The target is a post-transcriptional regulator from Carnobacteriaceae, or possibly one domain of it: MANDSTPLFEKLEPWLNLKIQEFHTLGYQQITKEDLWHYLIYFSWKKAIPKHYYQQIRQVMTLTPNDYLDFASVEALISPASSLDDMDLKSLF

We start from this 93-residue minibinder: MSKKEEKDDEPLTALQKILTKRLKGVSDSDDEGQLKALKELRELLEKERAEQEAAASSKGSSAILEWLSKFIKAIDLYIEDLEDYIKEEKRKQ

The two are predicted to dock like this:
């Protein structure tokens, strides 16, 4: 909610939209733009956000599904269990 | 209705796939090469926008035009930031 009002998110949103379309084309329909934003803020840029816009864009555009999934795996290990049924987000099984 | 079933090769999705592929190639170049590639990409996007405007009847296909307009602005900011960075690096030499 408050996250989508940041100037940085708005400036990067066109690139995030493009990246998420790439993920969906590769078969990762379950990953959302908000998931990518969370990954950037809380993992990639936890210590520092790149100073220059072109550097921020470059990191978004080089992000792979494996990069995100590696983070999501670690986050699931260090977070207490969620009560959410994970059937919905997998649709695979 | 669900807005998640965008797996078809719609005109916008096809454009986004092409754009993603080209942008990945940009990051393999040095800073001057990236700048040149971005300017060439911007020119291609302008041509596409002009073609979409010419093909529009009275009301036009505004979704693609809106997307193109936003993305061209984002490309302009990318180019400007990279130009500023290159100038700054030359001053440090």
């Amino acid at each position: 909610m408050a996250n989508d009002s940041t100037p940085l998110f708005e400036k990067l949103e066109p690139w995030l939209n493009l990246k998420i379309q790439e993920f969906h084309t590769l078969g990762y329909q379950q990953i959302t733009k908000e998931d990518l934003w969370h990954y950037l803020i809380y993992f990639s840029w936890k210590k520092a956000i790149p100073k220059h816009y072109y550097q921020q864009i470059r990191q978004v555009m080089t992000l792979t599904p494996n990069d995100y999934l590696d983070f999501a795996s670690v986050e699931a290990l260090i977070s207490p269990a969620s009560s959410l049924d994970d059937m919905d987000l997998k649709s695979l099984f | 209705m669900s807005k998640k079933e965008e797996k078809d090769d719609e005109p916008l999705t096809a454009l986004q796939k092409i754009l993603t592929k080209r942008l990945k190639g940009v990051s393999d170049s040095d800073d001057e090469g990236q700048l040149k590639a971005l300017k060439e990409l911007r020119e291609l996007l302008e041509k596409e926008r002009a073609e979409q405007e010419a093909a529009a009847s009275s009301k036009g296909s505004s979704a693609i035009l809106e997307w193109l307009s936003k993305f061209i602005k984002a490309i302009d900011l990318y180019i400007e930031d990279l130009e500023d960075y290159i100038k700054e690096e030359k001053r440090k030499q």

The site is mostly helical. Binder helix 1 runs along the target's Trp15, Leu18, Gln21, Glu22, Thr25 and Met61, and binder Lys24 forms a salt bridge with Glu22. Helix 2 offers a hydrogen bond from Gln34 to target Arg58. Helix 3 covers the target's Pro14, Trp15, Leu18, Tyr53, Tyr54, Ile57 and the loop residue His52.

Every structure and outcome here is computed, inferred from predictions of the complex rather than measured. Each mutant is built on the current lead, initially the starting design, and we keep its substitutions only if it does better.

Once Tyr78→Trp is made, the binder is predicted to grip more loosely than the current lead. Both rings sit on helix 3 against the target's Trp15, Tyr54 and Ile57, so the local contacts don't explain the drop. Elsewhere, binder Gln34 loses its hydrogen bond.

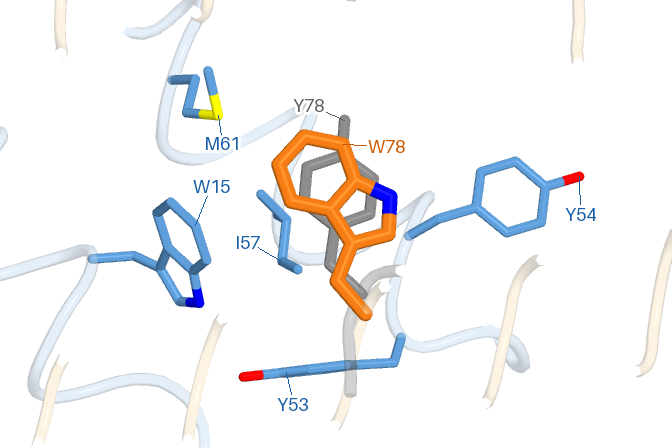
Tyr78→Trp near Trp15, Tyr54 and Ile57, with the old side chain gray, the new one orange and target residues blue. Throughout, dashed lines are the polar contacts of just the one model drawn; a bond that most other predictions lack is treated as absent in the text.

With Ala74→Met and Leu82→Ile in place, predicted engagement is far worse, and the binder cannot be placed reliably. On helix 3, Ala74 lies against target Pro14 and Trp15, and Leu82 against Tyr54. Methionine may crowd a tight spot, or the branched isoleucine may fit poorly; we can't separate the two.

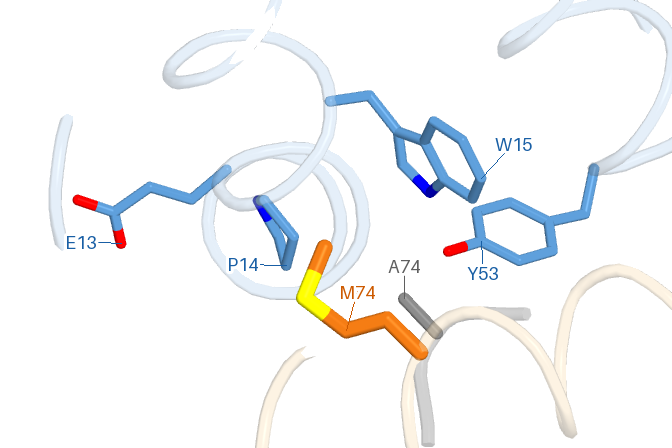
Ala74→Met, overlaid on the earlier design's pose, near target Glu13, Pro14, Trp15 and Tyr53.

The mutant with Thr13→Gln and Ser27→Thr seems no different as a binder in the model. Both helix 1 residues originally just graze the target, at Gln21 and Thr62 respectively. Now Gln13 rests on Gln21 and Thr27 on Arg58, while the binder's Gln34 hydrogen bond disappears. Gains and losses may cancel.

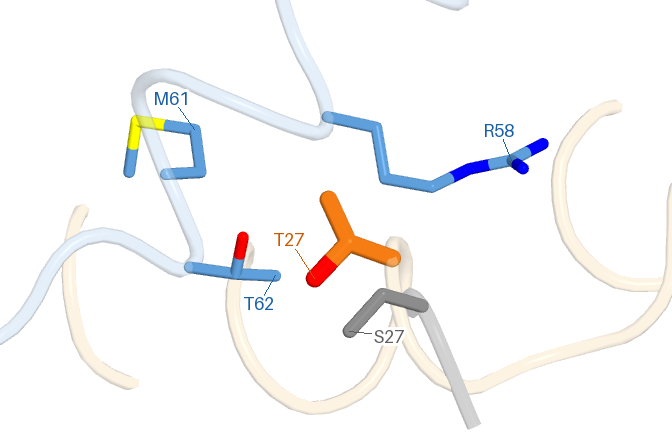
Ser27→Thr beside target Arg58, Met61 and Thr62.

Together, Leu77→Val and Tyr85→Phe decrease predicted affinity. These helix 3 positions keep their target partners, Tyr53 and Tyr54 respectively. A shorter side chain at 77 or the missing hydroxyl at 85 could matter, but the contacts don't tell us.

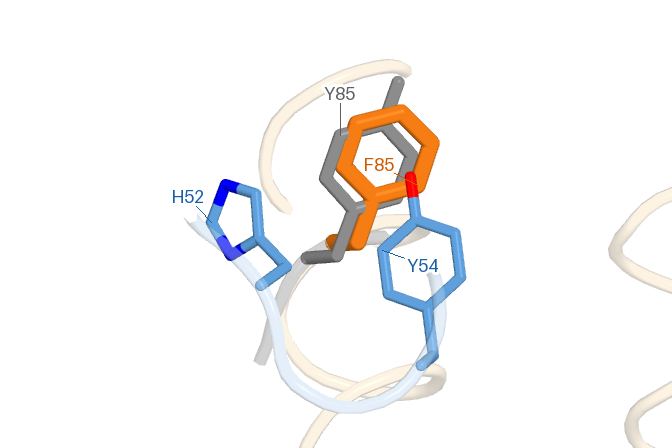
Tyr85→Phe beside target His52 and Tyr54.

Carrying Leu23→Glu and Tyr78→Met, the binder is expected to bind far worse, and no dependable arrangement emerges. Leu23, on helix 1, normally meets target Trp15 and Met61. Putting a charge against those nonpolar groups is plausibly costly, but so is losing the ring at 78.

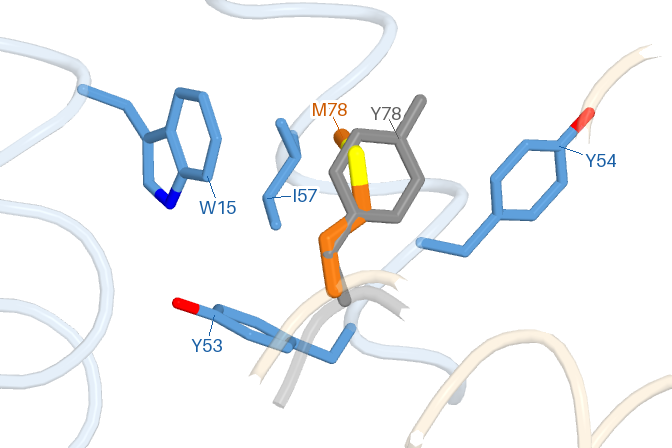
Tyr78→Met among target Trp15, Tyr53, Tyr54 and Ile57.

Once Ser27→Val is made, the predicted grip tightens, and this becomes the current lead. Where serine brushed target Thr62, valine nestles against Arg58 and Met61. Valine is shaped like the threonine we saw here, with a methyl replacing the hydroxyl, so nonpolar contact with methionine and arginine's hydrocarbon stem probably helps. The gain comes despite losing the binder's Gln34 hydrogen bond.

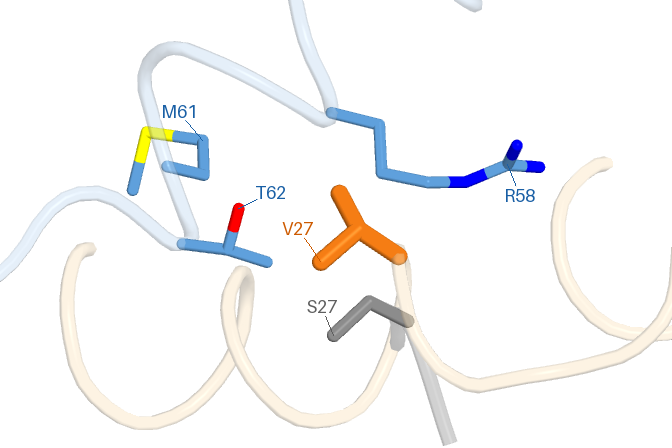
Ser27→Val beside target Arg58, Met61 and Thr62.

With Tyr78→Trp and Asp81→Leu in place, the target is engaged far worse in the prediction. Trp78 adds target Tyr53 to its neighbors. One turn along, Asp81 had touched His52 and Tyr53 and hydrogen-bonded to the backbone of Tyr53 and Tyr54; leucine keeps only the Tyr53 contact. The pair may disturb this corner more than either would alone.

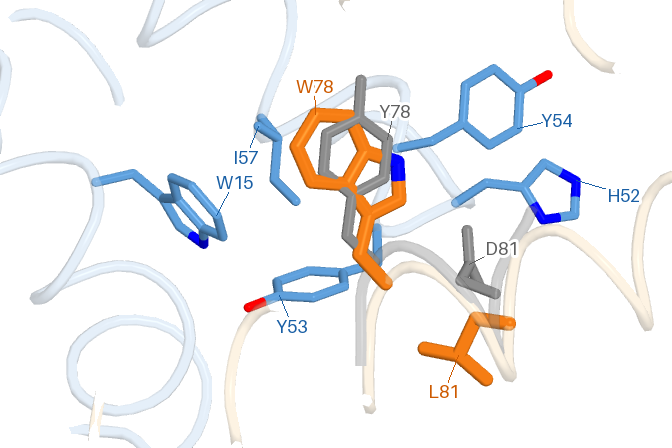
Tyr78→Trp and Asp81→Leu near target Trp15, His52, Tyr53, Tyr54 and Ile57.

Modelled with Phe71→Met and Tyr78→Trp, the binder looks about as strong as the current lead. On helix 3, Met71 keeps phenylalanine's contacts with target Pro14 and Trp15 but gives up Leu18, while Trp78 again reaches Tyr53. So the cost of tryptophan appears to depend on its surroundings.

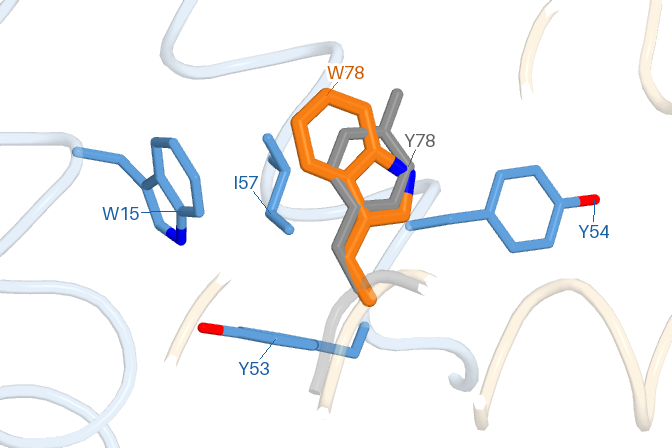
Tyr78→Trp among target Trp15, Tyr53, Tyr54 and Ile57.

The combination of Gln16→Ile and Tyr78→His sharply decreases predicted affinity. Ile16, on helix 1, retains target Leu18 and Gln21. His78 gains Tyr53 but loses Trp15; binder Asp81 also leaves His52, and Tyr85 gains a hydrogen bond to Tyr54. A smaller, more polar ring may cover this hydrophobic patch poorly, though isoleucine could share the blame.

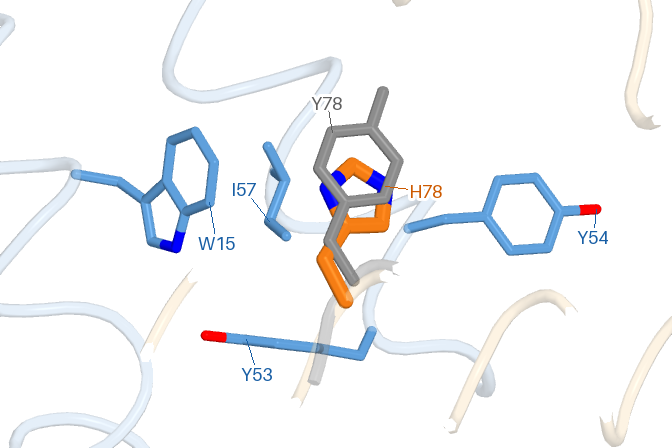
Tyr78→His among target Trp15, Tyr53, Tyr54 and Ile57.

Carrying Leu19→Ile and Phe71→Met, the binder is predicted to bind like the current lead. Position 19, on helix 1, only skims target Leu18 either way. Met71 holds Trp15 and Leu18 but lets go of Pro14, and binder Ile75 slips off Trp15. Flexible, nonpolar methionine seems an adequate stand-in for the ring.

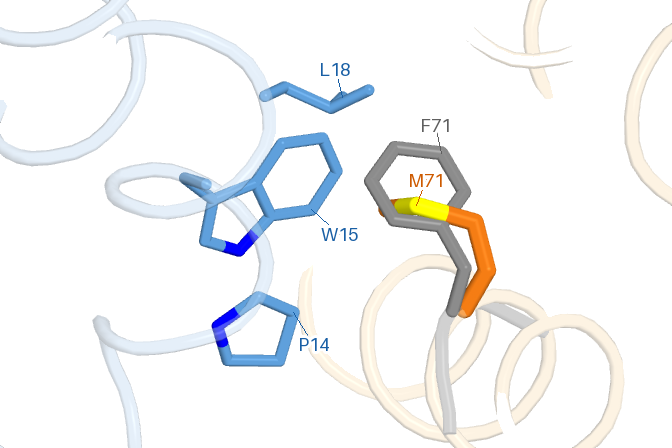
Phe71→Met beside target Pro14, Trp15 and Leu18.

Once Lys17→Gln is made, the expected grip stays about the same. This helix 1 residue trades simple contact with target Thr25 for a hydrogen bond to it, which may be worth little where water can compete.

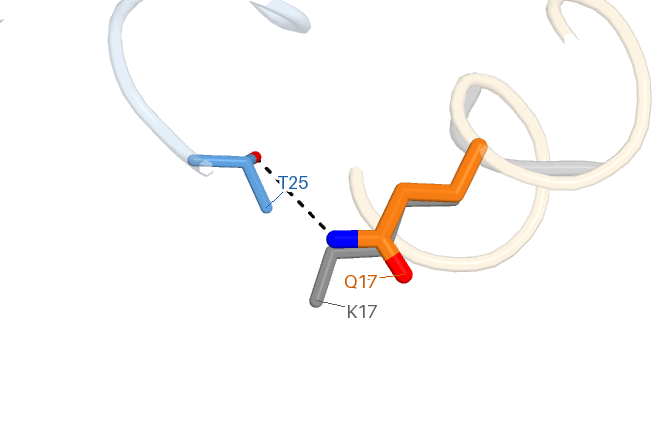
Lys17→Gln beside target Thr25.

With Leu77→Phe in place, modelled engagement matches the current lead. Leucine here lies against target Lys11 and Tyr53, and phenylalanine does likewise. The extra bulk fits but finds no new partner.

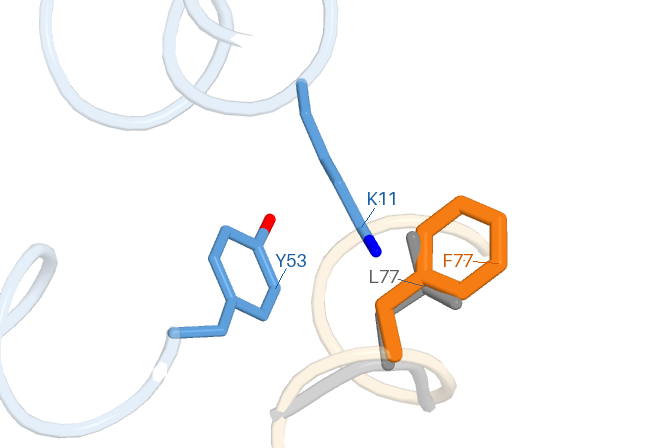
Leu77→Phe beside target Lys11 and Tyr53.

The mutant combining Gln16→Leu and Leu77→Ser comes out as a weaker binder in the model. Leu16 keeps target Leu18 and Gln21, while Ser77 keeps Tyr53 but loses Lys11. Both mutants that shrink position 77 fare worse, suggesting that size matters there, although each has a second substitution.

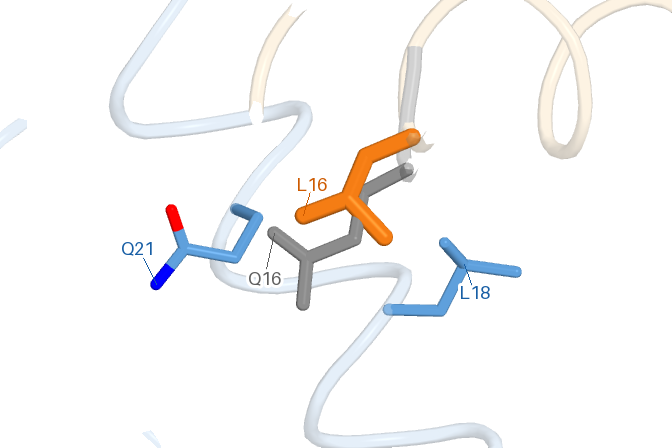
Gln16→Leu beside target Leu18 and Gln21.

Within the binder, Lys7→Glu leaves predicted affinity essentially unchanged. Neither side chain at this loop position makes lasting contact with the target, which probably explains why reversing the charge goes unnoticed.

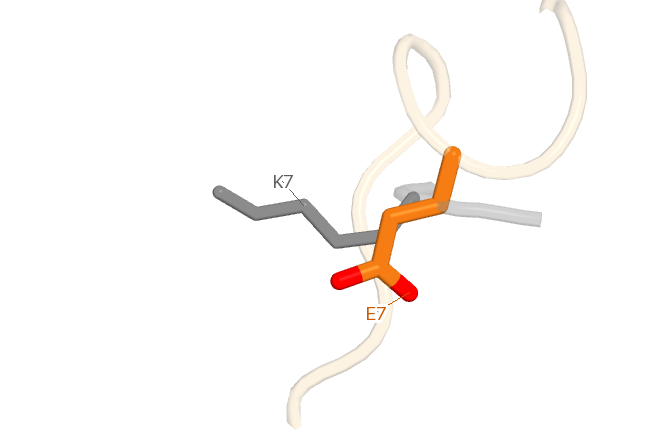
Lys7→Glu, with no target residue close enough to show.

Carrying Lys17→Gln and Asp81→Ser, the binder is expected to bind much as the current lead does. Gln17 again hydrogen-bonds to target Thr25. Ser81 loses His52 but lies against Tyr53 and Tyr54 and preserves the hydrogen bonding to their backbone, so a hydroxyl can apparently replace the carboxylate.

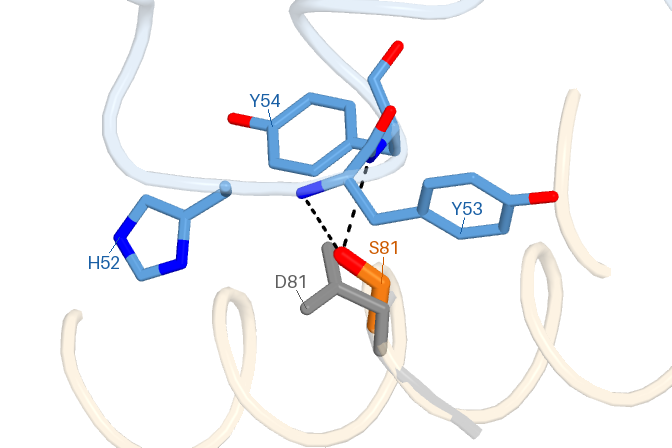
Asp81→Ser beside target His52, Tyr53 and Tyr54.

Once Met1→Ser and Asp31→Pro are made, the binder is predicted to grip more tightly, and both go into the current lead. Position 1, in a loop, has no stable target contact before or after. On helix 2, Asp31 scarcely reached target Tyr54, whereas proline settles against it. Proline rings pair well with aromatic ones, making this the likelier source of the gain, but neither substitution is tested alone.

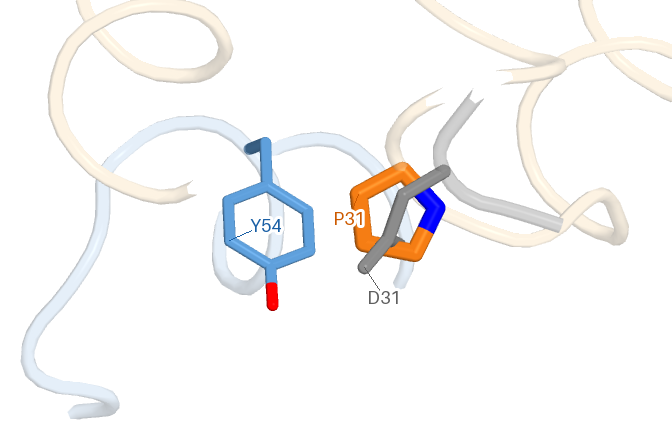
Asp31→Pro beside target Tyr54.

With Asp81→Leu alone in place, predicted engagement is about as good as the current lead's. Leucine again gives up target His52 and the backbone hydrogen bonds, keeping Tyr53, while binder Tyr85 gains a hydrogen bond to Tyr54, perhaps in compensation. Those backbone bonds therefore look dispensable here, with Tyr78 intact and Pro31 present.

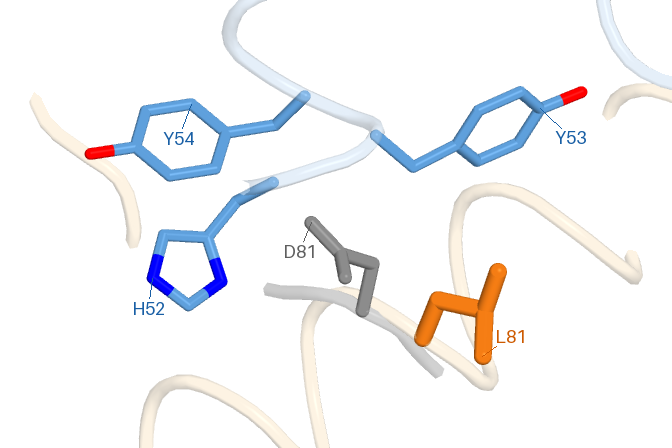
Asp81→Leu beside target His52, Tyr53 and Tyr54.

The mutant with Gly25→Lys and Phe71→Met, modelled on the target, seems neither stronger nor weaker. Binder position 25, on helix 1, stays clear of the interface. Phe71 in this lead touches target Trp15 and Leu18; methionine exchanges Leu18 for Pro14. Meanwhile binder Leu19 meets Leu18 and Leu23 meets Met61, so the nonpolar contacts appear simply to be redistributed.

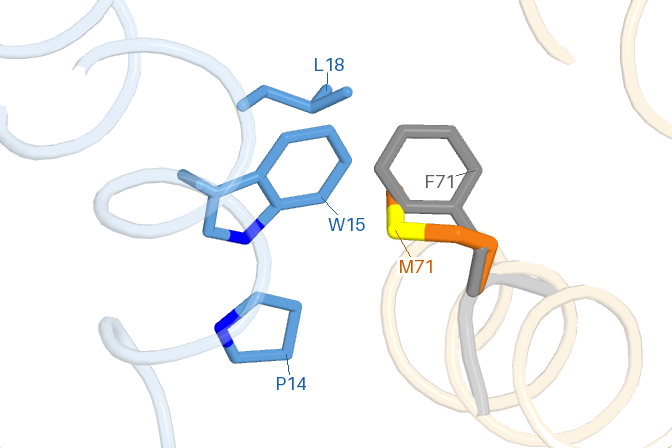
Phe71→Met near target Pro14, Trp15 and Leu18.

The best design overall carries Met1→Ser, Ser27→Val and Asp31→Pro. It is predicted to bind far better than the start, with a confidently modelled interface: SSKKEEKDDEPLTALQKILTKRLKGVVDSDPEGQLKALKELRELLEKERAEQEAAASSKGSSAILEWLSKFIKAIDLYIEDLEDYIKEEKRKQ

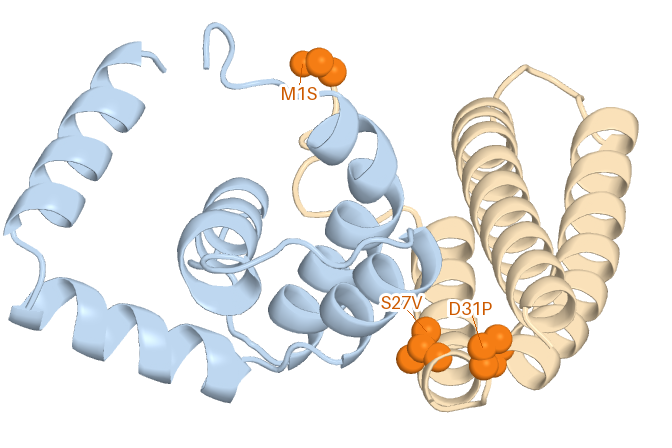
The whole final complex, with the target pale blue, the binder pale orange and side chains that differ from the start as orange spheres.

So what does this target want? The predictions favor nonpolar cover for its Trp15, supplied by binder Leu23, Phe71, Ala74, Ile75 and Tyr78. They favor surrounding its Tyr54 with Tyr78, Leu82, Tyr85 and probably Pro31, and placing a compact nonpolar residue, valine, at 27 against its Arg58 and Met61. Position 77 appears to need leucine's bulk or more beside target Lys11 and Tyr53, while 71 accepts methionine.

The polar contacts that are varied look more forgiving: binder 17 takes glutamine, 81 takes serine or, in the final background, leucine, and the Gln34 hydrogen bond can go. Binder Lys24 keeps its salt bridge to target Glu22, despite a like charge nearby at target Lys19, but its value is untested.

Above all, the predictions favor keeping tyrosine at 78, since no mutant replacing it improves and most fare worse. On the less certain evidence of paired substitutions, they also argue against a charge at 23, bulk at 74, isoleucine at 82, phenylalanine at 85, small residues at 77 and aliphatic replacements for Gln16.